# Mutating a minibinder against a Halobaculum universal stress protein

The surface covered by this binder lies around a β-strand of its target, a universal stress protein from an unclassified Halobaculum. Helices and loops flank the strand, presenting a mixture of aromatic, aliphatic and charged side chains.

Target sequence: MEYLVAVDGSSDSDPAVRHAGRLAAATDGRVWVVHAVTPREYAAACSPAPTDDSRSPDIETAAARGETAVSEAAARLRGDGVTVPDTHLLYGEPTETIPTFARERADEIVVGHRGQSSASDRVLGSVAVGLLDRTDVPVTVVG

Starting binder, 71 residues: SSRVIKMVLKMLARAYEQMLSGPPVEFGESFREMLGGDERADKIIRILEEGKREGRSKKEVMKEVEKILQQ

The two are predicted to dock like this:
């Protein structure tokens, strides 16, 4: 069984990563770890936010955060004995790129649900909702 | 603008590095629009794919891509 887990560059993806790991362990399967880097994410990173502007956010910083996110998730899974064949950055909107990447590679897509830091927020994020409408690959929303 | 072009170039440079060591990189519709539409995006993707095939350095490939982006 081939599982694809999408991480968003924060610890909010931890439940999805753990769930994908349990599925892969139970099925003697593998986990692919991906992050979608969006044009909007880069535009926001370059906006002059009222923050420490001396570390001006740019495309290189946003991609590096994505690389760190996939690397850390892969290391956690591998530390648990799960086979992670590779990690990837997907360039574009997650609801377009994740289904395309999964179509020929994955039996199941695992994603976190939005708003995990607030226990009162039970609304599915736009990524989870968009995936349910855009892929024939089964989608598991964790959270 | 020059800032947007620099941001796009850094993203494409990262994508090129990934292409060299892994499976093909995919660019969605929103990213293609940011590059200036499908025709222009296809031209940029061809430059990246040819660069990989010919073993060209990241620096060399990005110079060609920059020319397309500056138009």
């Amino acid at each position: 069984m081939e599982y694809l887990v999408a991480v968003d560059g924060s610890s909010d993806s931890d439940p999805a990563v753990r769930h994908a790991g349990r599925l892969a362990a139970a099925t003697d399967g593998r986990v692919w770890v991906v992050h979608a880097v969006t044009p909007r994410e880069y535009a926001a990173a370059c906006s002059p936010a009222p923050t420490d502007d001396s570390r001006s956010p740019d495309i290189e910083t946003a991609a590096a955060r994505g690389e760190t996110a996939v690397s850390e998730a892969a290391a956690r899974l591998r530390g648990d004995g799960v086979t992670v064949p590779d990690t990837h950055l997907l360039y574009g909107e997650p609801t377009e790129t994740i289904p395309t990447f999964a179509r020929e590679r994955a039996d199941e897509i695992v994603v976190g649900h939005r708003g995990q830091s607030s226990a009162s927020d039970r609304v599915l994020g736009s990524v989870a909702v968009g995936l349910l409408d855009r892929t024939d690959v089964p989608v598991t929303v964790v959270g | 603008s020059s800032r947007v072009i620099k941001m796009v170039l850094k993203m494409l440079a990262r994508a090129y590095e990934q292409m060299l060591s892994g499976p093909p990189v995919e660019f969605g519709e929103s990213f293609r629009e940011m590059l200036g539409g499908d025709e222009r995006a296809d031209k940029i993707i061809r430059i990246l794919e040819e660069g990989k095939r010919e073993g060209r350095s990241k620096k060399e490939v990005m110079k060609e891509v920059e020319k397309i982006l500056q138009q």

All structures and binding changes described here are computational predictions, not experimental observations. Each variant is made from, and compared with, the best design so far, called the incumbent. The first incumbent is the starting binder, for which no reliable bound pose is found.

## G28I

With G28I, computed binding goes down. The mutation puts a β-branched side chain in place of a flexible loop glycine. Neither design docks convincingly, so contacts cannot explain the decline.

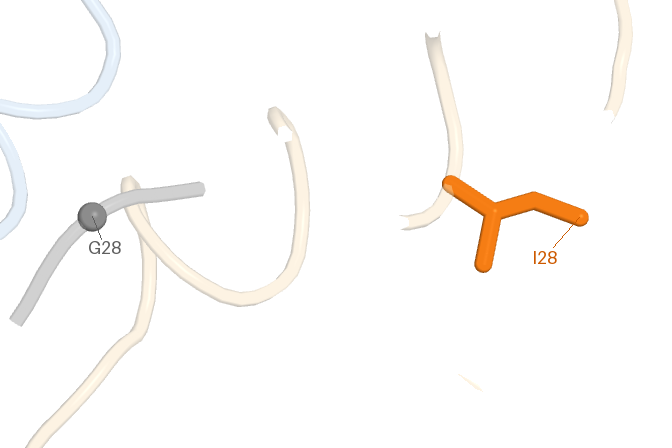
G28I in the close-up colours of gray for old side chains, orange for new and blue for target residues, none of which is near enough to draw here. These views use one predicted model apiece and draw its polar contacts as dashes; a bond that most other predictions lack is treated as absent in the text.

## P23N

P23N is inferior to the starting binder by the score. A rigid loop proline becomes a small polar residue, but the pose remains uncertain and offers no structural explanation.

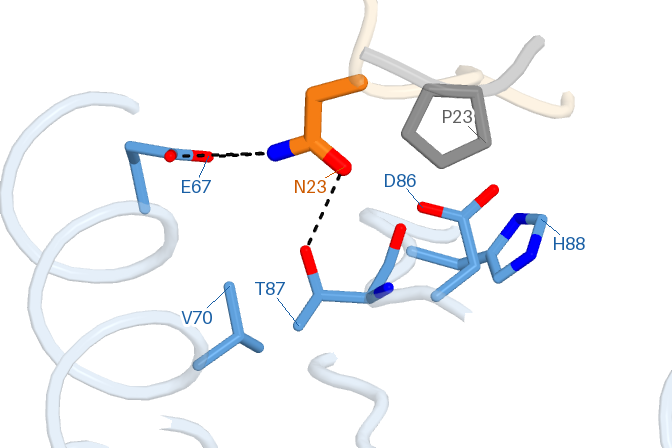
P23N with target E67, V70, D86, T87 and H88.

## M7I/P24N

M7I/P24N is expected to be a much stronger binder and becomes the incumbent. A defined pose now appears. In the binder's first helix, I7 packs against target Y42, A43 and C46. In the loop, N24 rests on target H88 and forms backbone hydrogen bonds with target T87 and L89.

Unlike proline, asparagine has a backbone NH to donate, which may help the following binder strand pair with the target's. Because the mutations arrive together, neither can be given the credit.

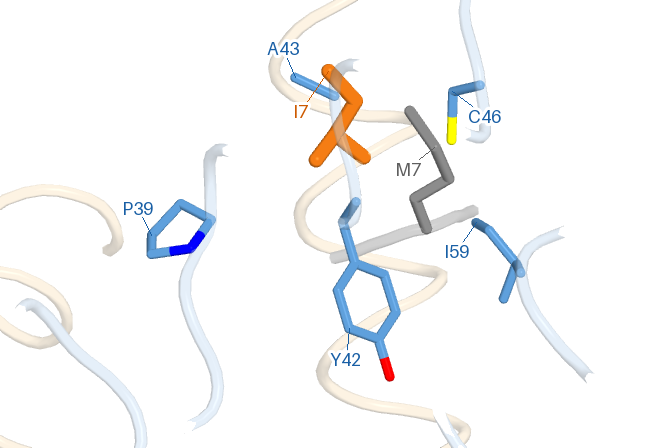
M7I with target P39, Y42, A43, C46 and I59.

## V4Y/M11K

Computed binding falls sharply with V4Y/M11K. Position 4, in the first helix, makes no lasting target contact as either residue. M11, further along, lies against target P39, Y42 and Y91, whereas K11 keeps only Y42, and binder K10 loses target I59. A charge in this largely nonpolar patch is a plausible cause, although V4Y may contribute.

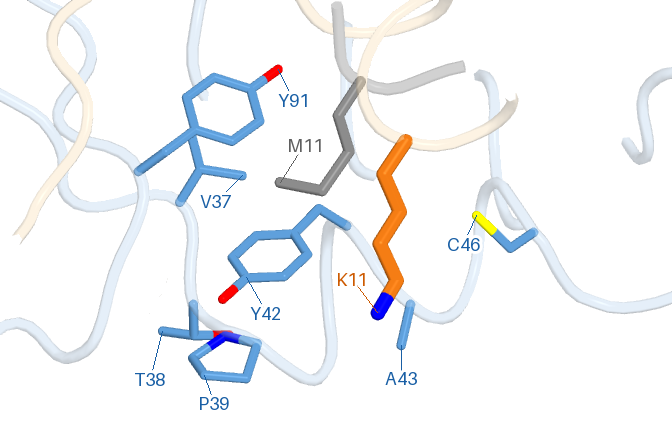
M11K with target P39, Y42, C46 and Y91.

## A15L

A15L is expected to reduce affinity. Both alanine and leucine at this first-helix position touch target Y91, but the surroundings rearrange. Binder M11 loses target P39 and Y42, and K10 loses target I59. New contacts, including hydrogen bonds from binder S30 and F31 to target Y42, apparently do not compensate. Leucine may be too bulky to let the helix settle.

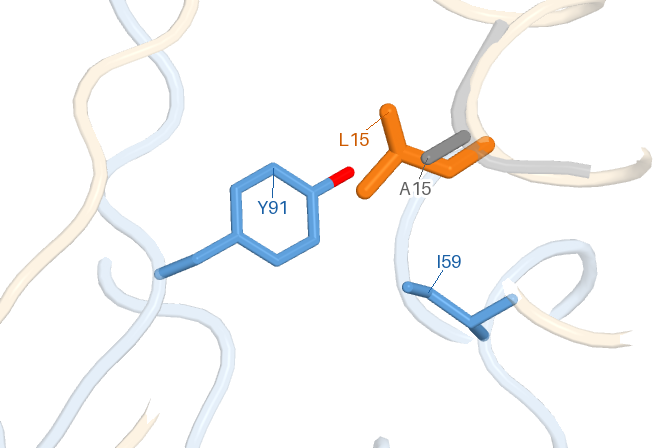
A15L with target I59 and Y91.

## K10L/F31W

K10L/F31W is far inferior by the score. In the first helix, K10 contacts target C46 and I59, while L10 retains only I59. In the second helix, F31 packs against target Y91, but W31 lies against target Y42 instead. Binder M11 and Q18 also lose target P39 and L89, respectively. The larger ring may fit poorly, though its effect cannot be separated from that of K10L.

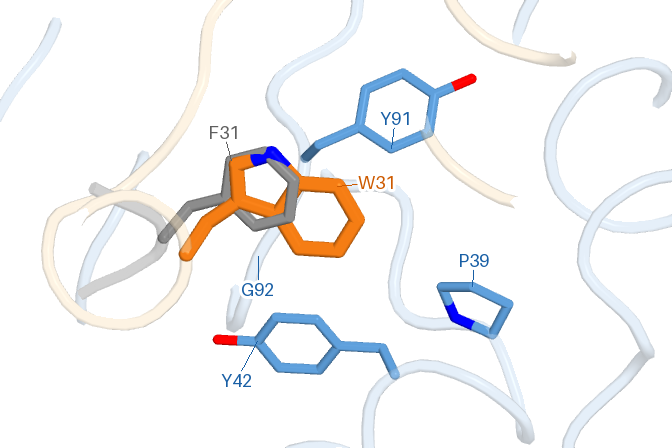
F31W with target P39, Y42, Y91 and G92.

## R14A/A15G

R14A/A15G leaves computed binding about the same, and the incumbent stays. Alanine gives up the salt bridge from R14 to target E67 and the packing against target A63, while G15 only grazes target Y91. Binder Q18 shifts its packing from target E67 to A63. The lost contacts seem dispensable, perhaps because an exposed salt bridge gains little over interaction with water, but the two mutations could also offset each other.

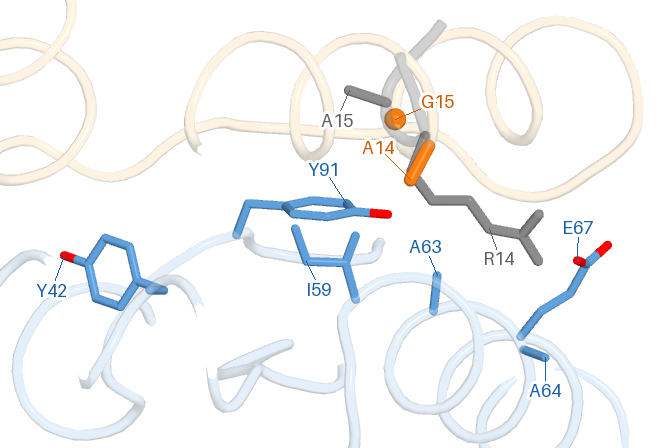
R14A/A15G with target I59, A63, E67 and Y91.

## E26D/F31N

E26D/F31N is expected to be a much weaker binder, and it has no dependable pose. In the incumbent, strand residue E26 makes backbone hydrogen bonds with target L89 and Y91 and lies across target L90 and F101. Aspartate is shorter and less suited to a strand, while asparagine removes the ring that F31 sets against target Y91. Either mutation could be responsible.

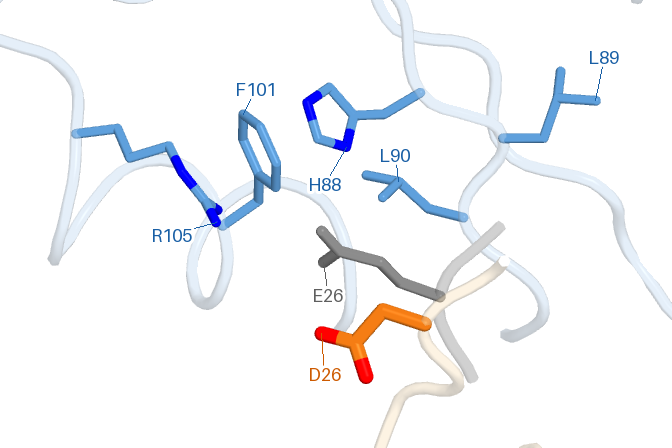
E26D with target H88, L89, L90, F101 and R105.

## E26I

E26I has essentially no effect on predicted affinity and is not retained. Isoleucine preserves the backbone bonds to target L89 and Y91 and the packing on target L90 and F101, and adds target H88. Elsewhere, first-helix contacts are both gained and lost. The acidic group is evidently unnecessary, which suggests that this position contributes mainly through its backbone.

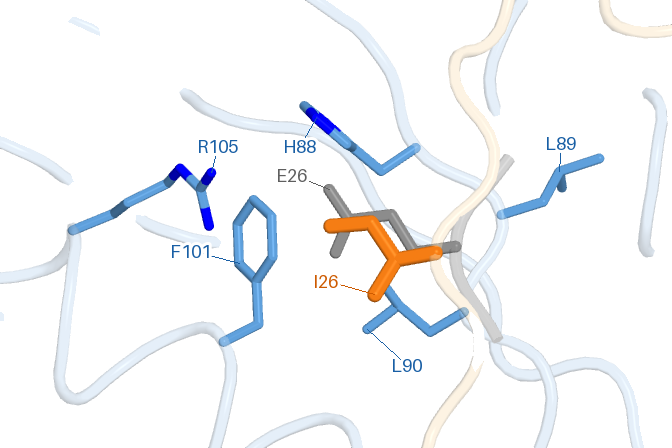
E26I with target H88, L89, L90, F101 and R105.

## F31L

Computed binding drops steeply with F31L. Where phenylalanine packs against target Y91, leucine only brushes target Y42 and Y91. Binder I7 and R14 gain contacts with target A45 and I59, without making up the loss. Hydrophobicity alone appears insufficient here, perhaps because a branched side chain cannot reproduce the flat face of a ring.

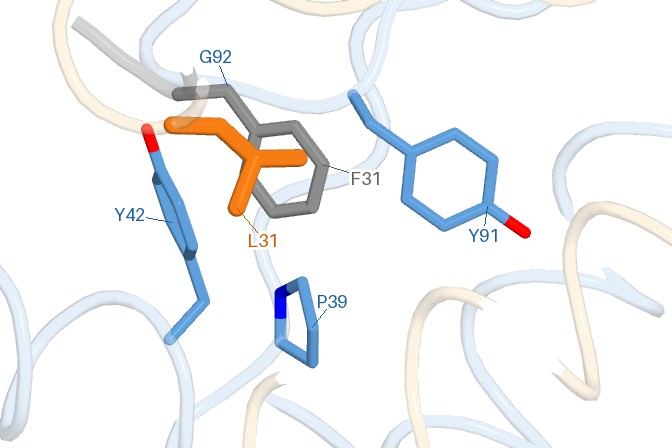
F31L with target P39, Y42, Y91 and G92.

## F31S

F31S is expected to reduce affinity greatly. Serine still touches target Y91 and adds hydrogen bonds to the backbone of target Y91 and G92, while binder M11 loses target P39. The new polar bonds, which compete with water, are probably a poor exchange for a buried phenyl ring.

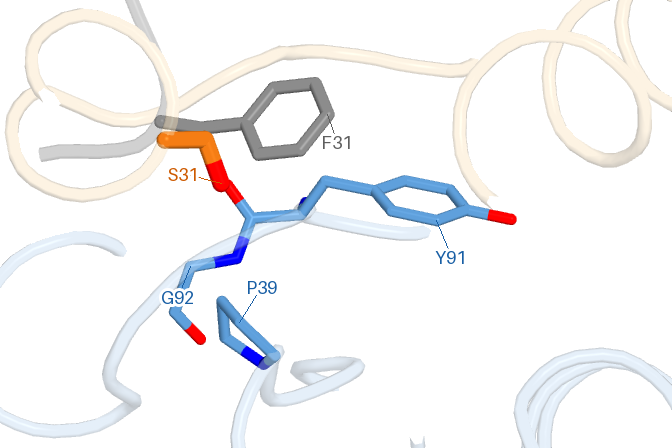
F31S with target P39, Y91 and G92.

## M11D

M11D is far inferior to the incumbent by the score, and the pose shifts. Aspartate leaves target P39 and Y91 and hydrogen-bonds to target Y42, T61 and the backbone of A63. Binder K10 loses target I59, and Q18 loses target E67. Together with the lysine variant, this suggests that the patch beneath position 11 accepts charge of either sign poorly.

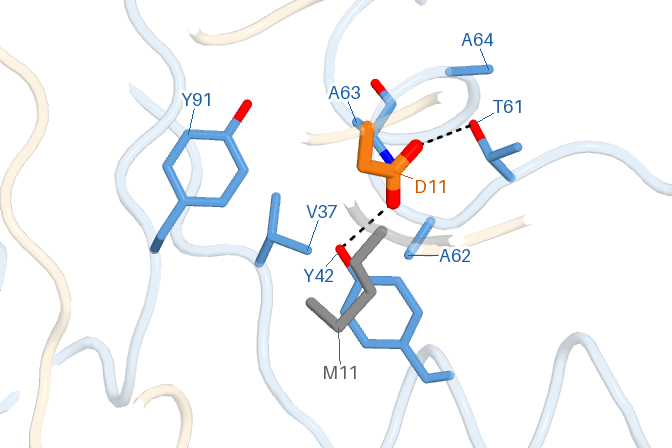
M11D with target Y42, T61, A63 and Y91.

## F31V

With F31V, computed binding goes down a long way, and no reliable pose remains. Valine is short, β-branched and a poor helix former. It may both fail to replace the ring against target Y91 and unsettle the binder's second helix.

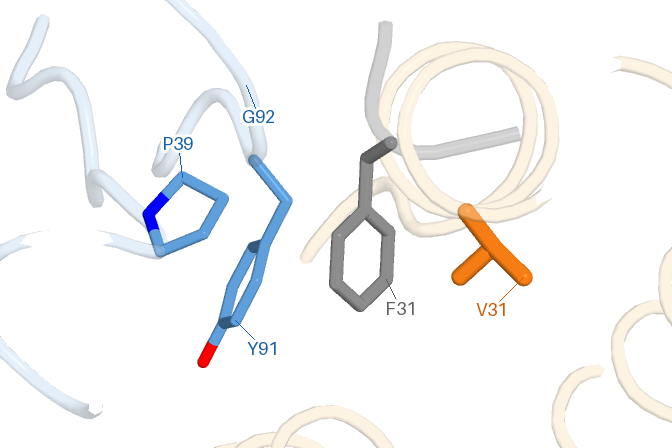
F31V with target P39, Y91 and G92.

## F31Y

F31Y is expected to be a weaker binder, though the penalty is smaller than for leucine, serine or valine. Tyrosine keeps target Y91 and adds Y42. However, binder M11 moves from target P39 and Y91 toward E41, and Q18 loses its hydrogen bond to target E67. Keeping the ring seems to limit the damage, while the extra hydroxyl may disturb a close fit.

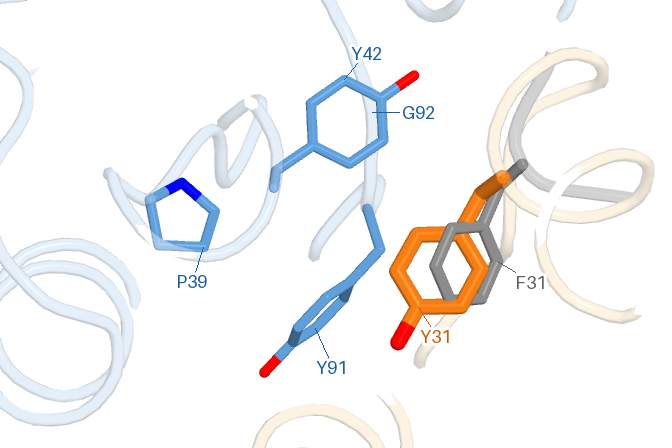
F31Y with target P39, Y42, Y91 and G92.

## P23F

P23F is expected to enhance affinity and joins M7I/P24N in the incumbent. Proline contacts target T87 and L89. Phenylalanine keeps L89 and reaches E67 and V70 on the neighbouring target helix. Binder N24 still hydrogen-bonds to the backbone of target T87, though no longer backbone to backbone.

The ring probably helps by covering nonpolar surface between the target's strand and helix. The small, polar asparagine tried here earlier could not do this, although it was tested in a different background.

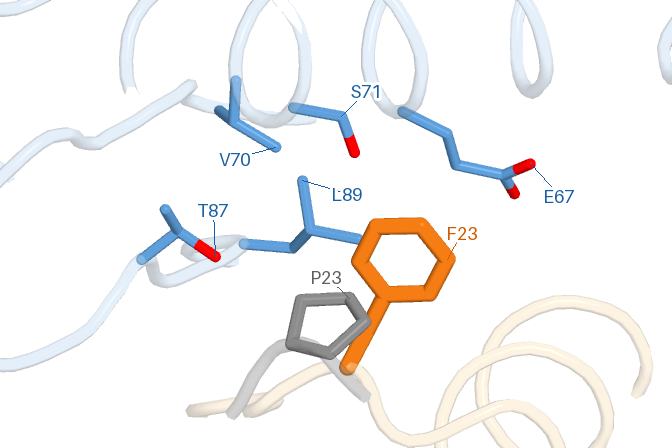
P23F with target E67, V70, S71, T87 and L89.

## M11F/E26S

M11F/E26S is about level by the score, so the incumbent stands. F11 keeps the methionine's contacts with target P39, Y42 and Y91 and adds E41 and I59. S26 retains the backbone pairing but loses the packing on target L90 and F101, along with a hydrogen bond to target H88 and a salt bridge to target R105 that E26 makes in this incumbent. Both mutations may be neutral, or a gain at one position may cancel a loss at the other.

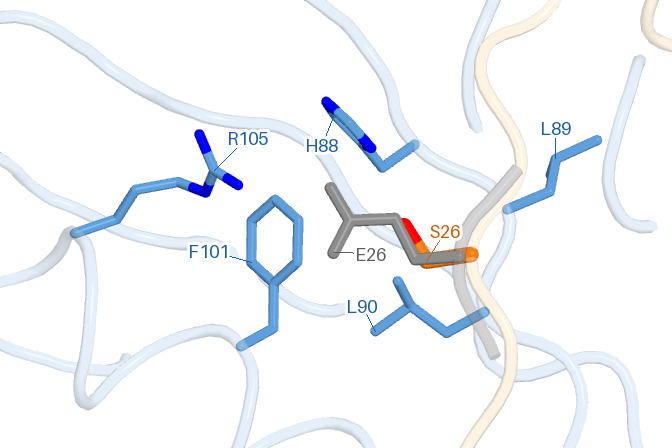
E26S with target H88, L89, L90, F101 and R105.

## V25E

V25E sends computed binding far down, leaving no trustworthy pose. V25 belongs to the binder's strand and packs against target Y91. Glutamate has less preference for strands and would bring a charge against that ring, so both pairing and packing may suffer.

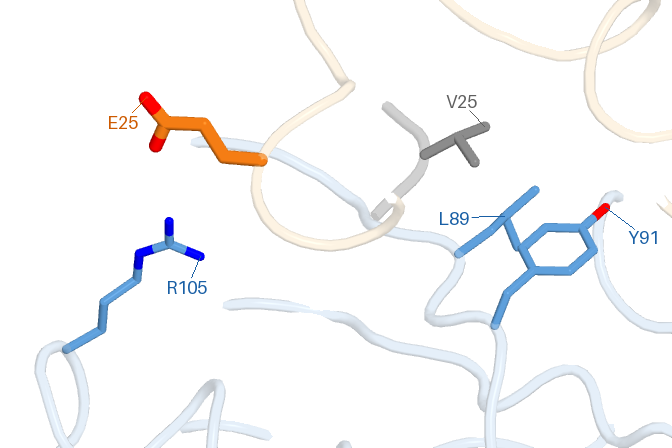
V25E with target L89, Y91 and R105.

## E29R

E29R is superior by the score and becomes the incumbent. At the start of the second helix, both residues hydrogen-bond through their backbone to target E96. Replacing a negative charge with a positive one near that glutamate may improve the electrostatics, but arginine forms no salt bridge and lies close to the like-charged target R103.

The first helix also adjusts. Binder I7, K10 and M11 gain target E41, with K10 forming a salt bridge, while losing target A43, C46 and Y91, respectively. The contacts therefore do not single out a cause.

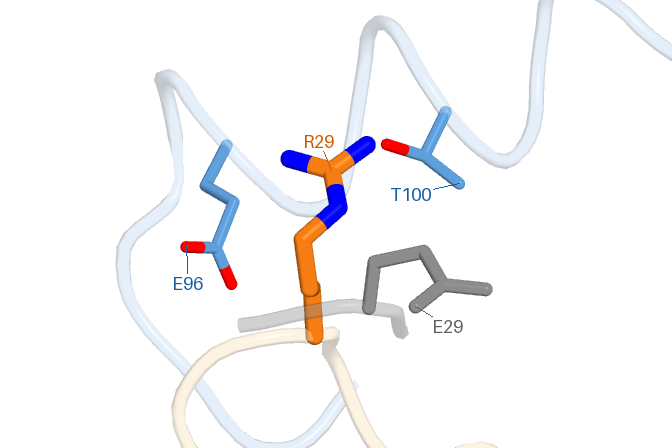
E29R with target E96 and T100.

## The resulting design

The best design overall carries M7I/P23F/P24N/E29R. It has a confidently modelled interface and is expected to be a much stronger binder than the starting sequence.

Final binder: SSRVIKIVLKMLARAYEQMLSGFNVEFGRSFREMLGGDERADKIIRILEEGKREGRSKKEVMKEVEKILQQ

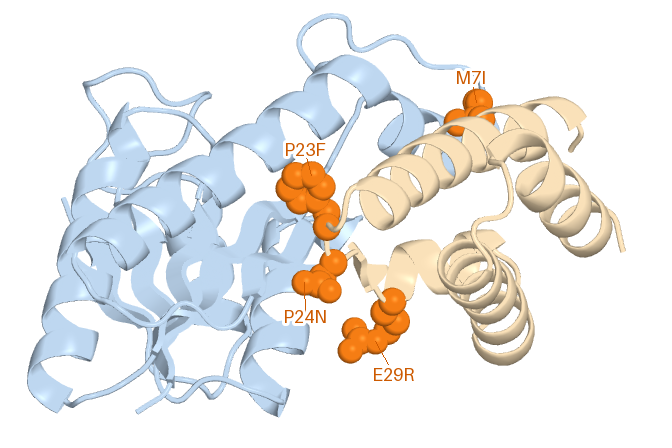
The final complex, with the target pale blue, the binder pale orange and the side chains that differ from the start as orange spheres.

## What the target wants from a binder

The predictions favor a binder that pairs with the target's strand and surrounds target Y91 with nonpolar side chains. Binder positions 24, 26 and 28 supply backbone hydrogen bonds to target L89 and Y91. Asparagine at 24 is supported only together with isoleucine at 7, and position 26 accepts isoleucine as readily as glutamate.

Around target Y91 and Y42, the preferred binder residues are phenylalanine at 31, valine at 25, a small residue at 15 and a sizeable nonpolar one at 11. Phenylalanine at 23 extends the interface toward target V70, and arginine is preferred to glutamate at 29, near target E96. The salt bridge from binder R14 to target E67 appears less important.

The changes to avoid are charge at 11 or 25, added bulk at 15, and replacement of F31, where even tyrosine lowers computed binding. Extra hydrogen bonds, as with S31 and D11, do not make up for lost nonpolar packing in these predictions.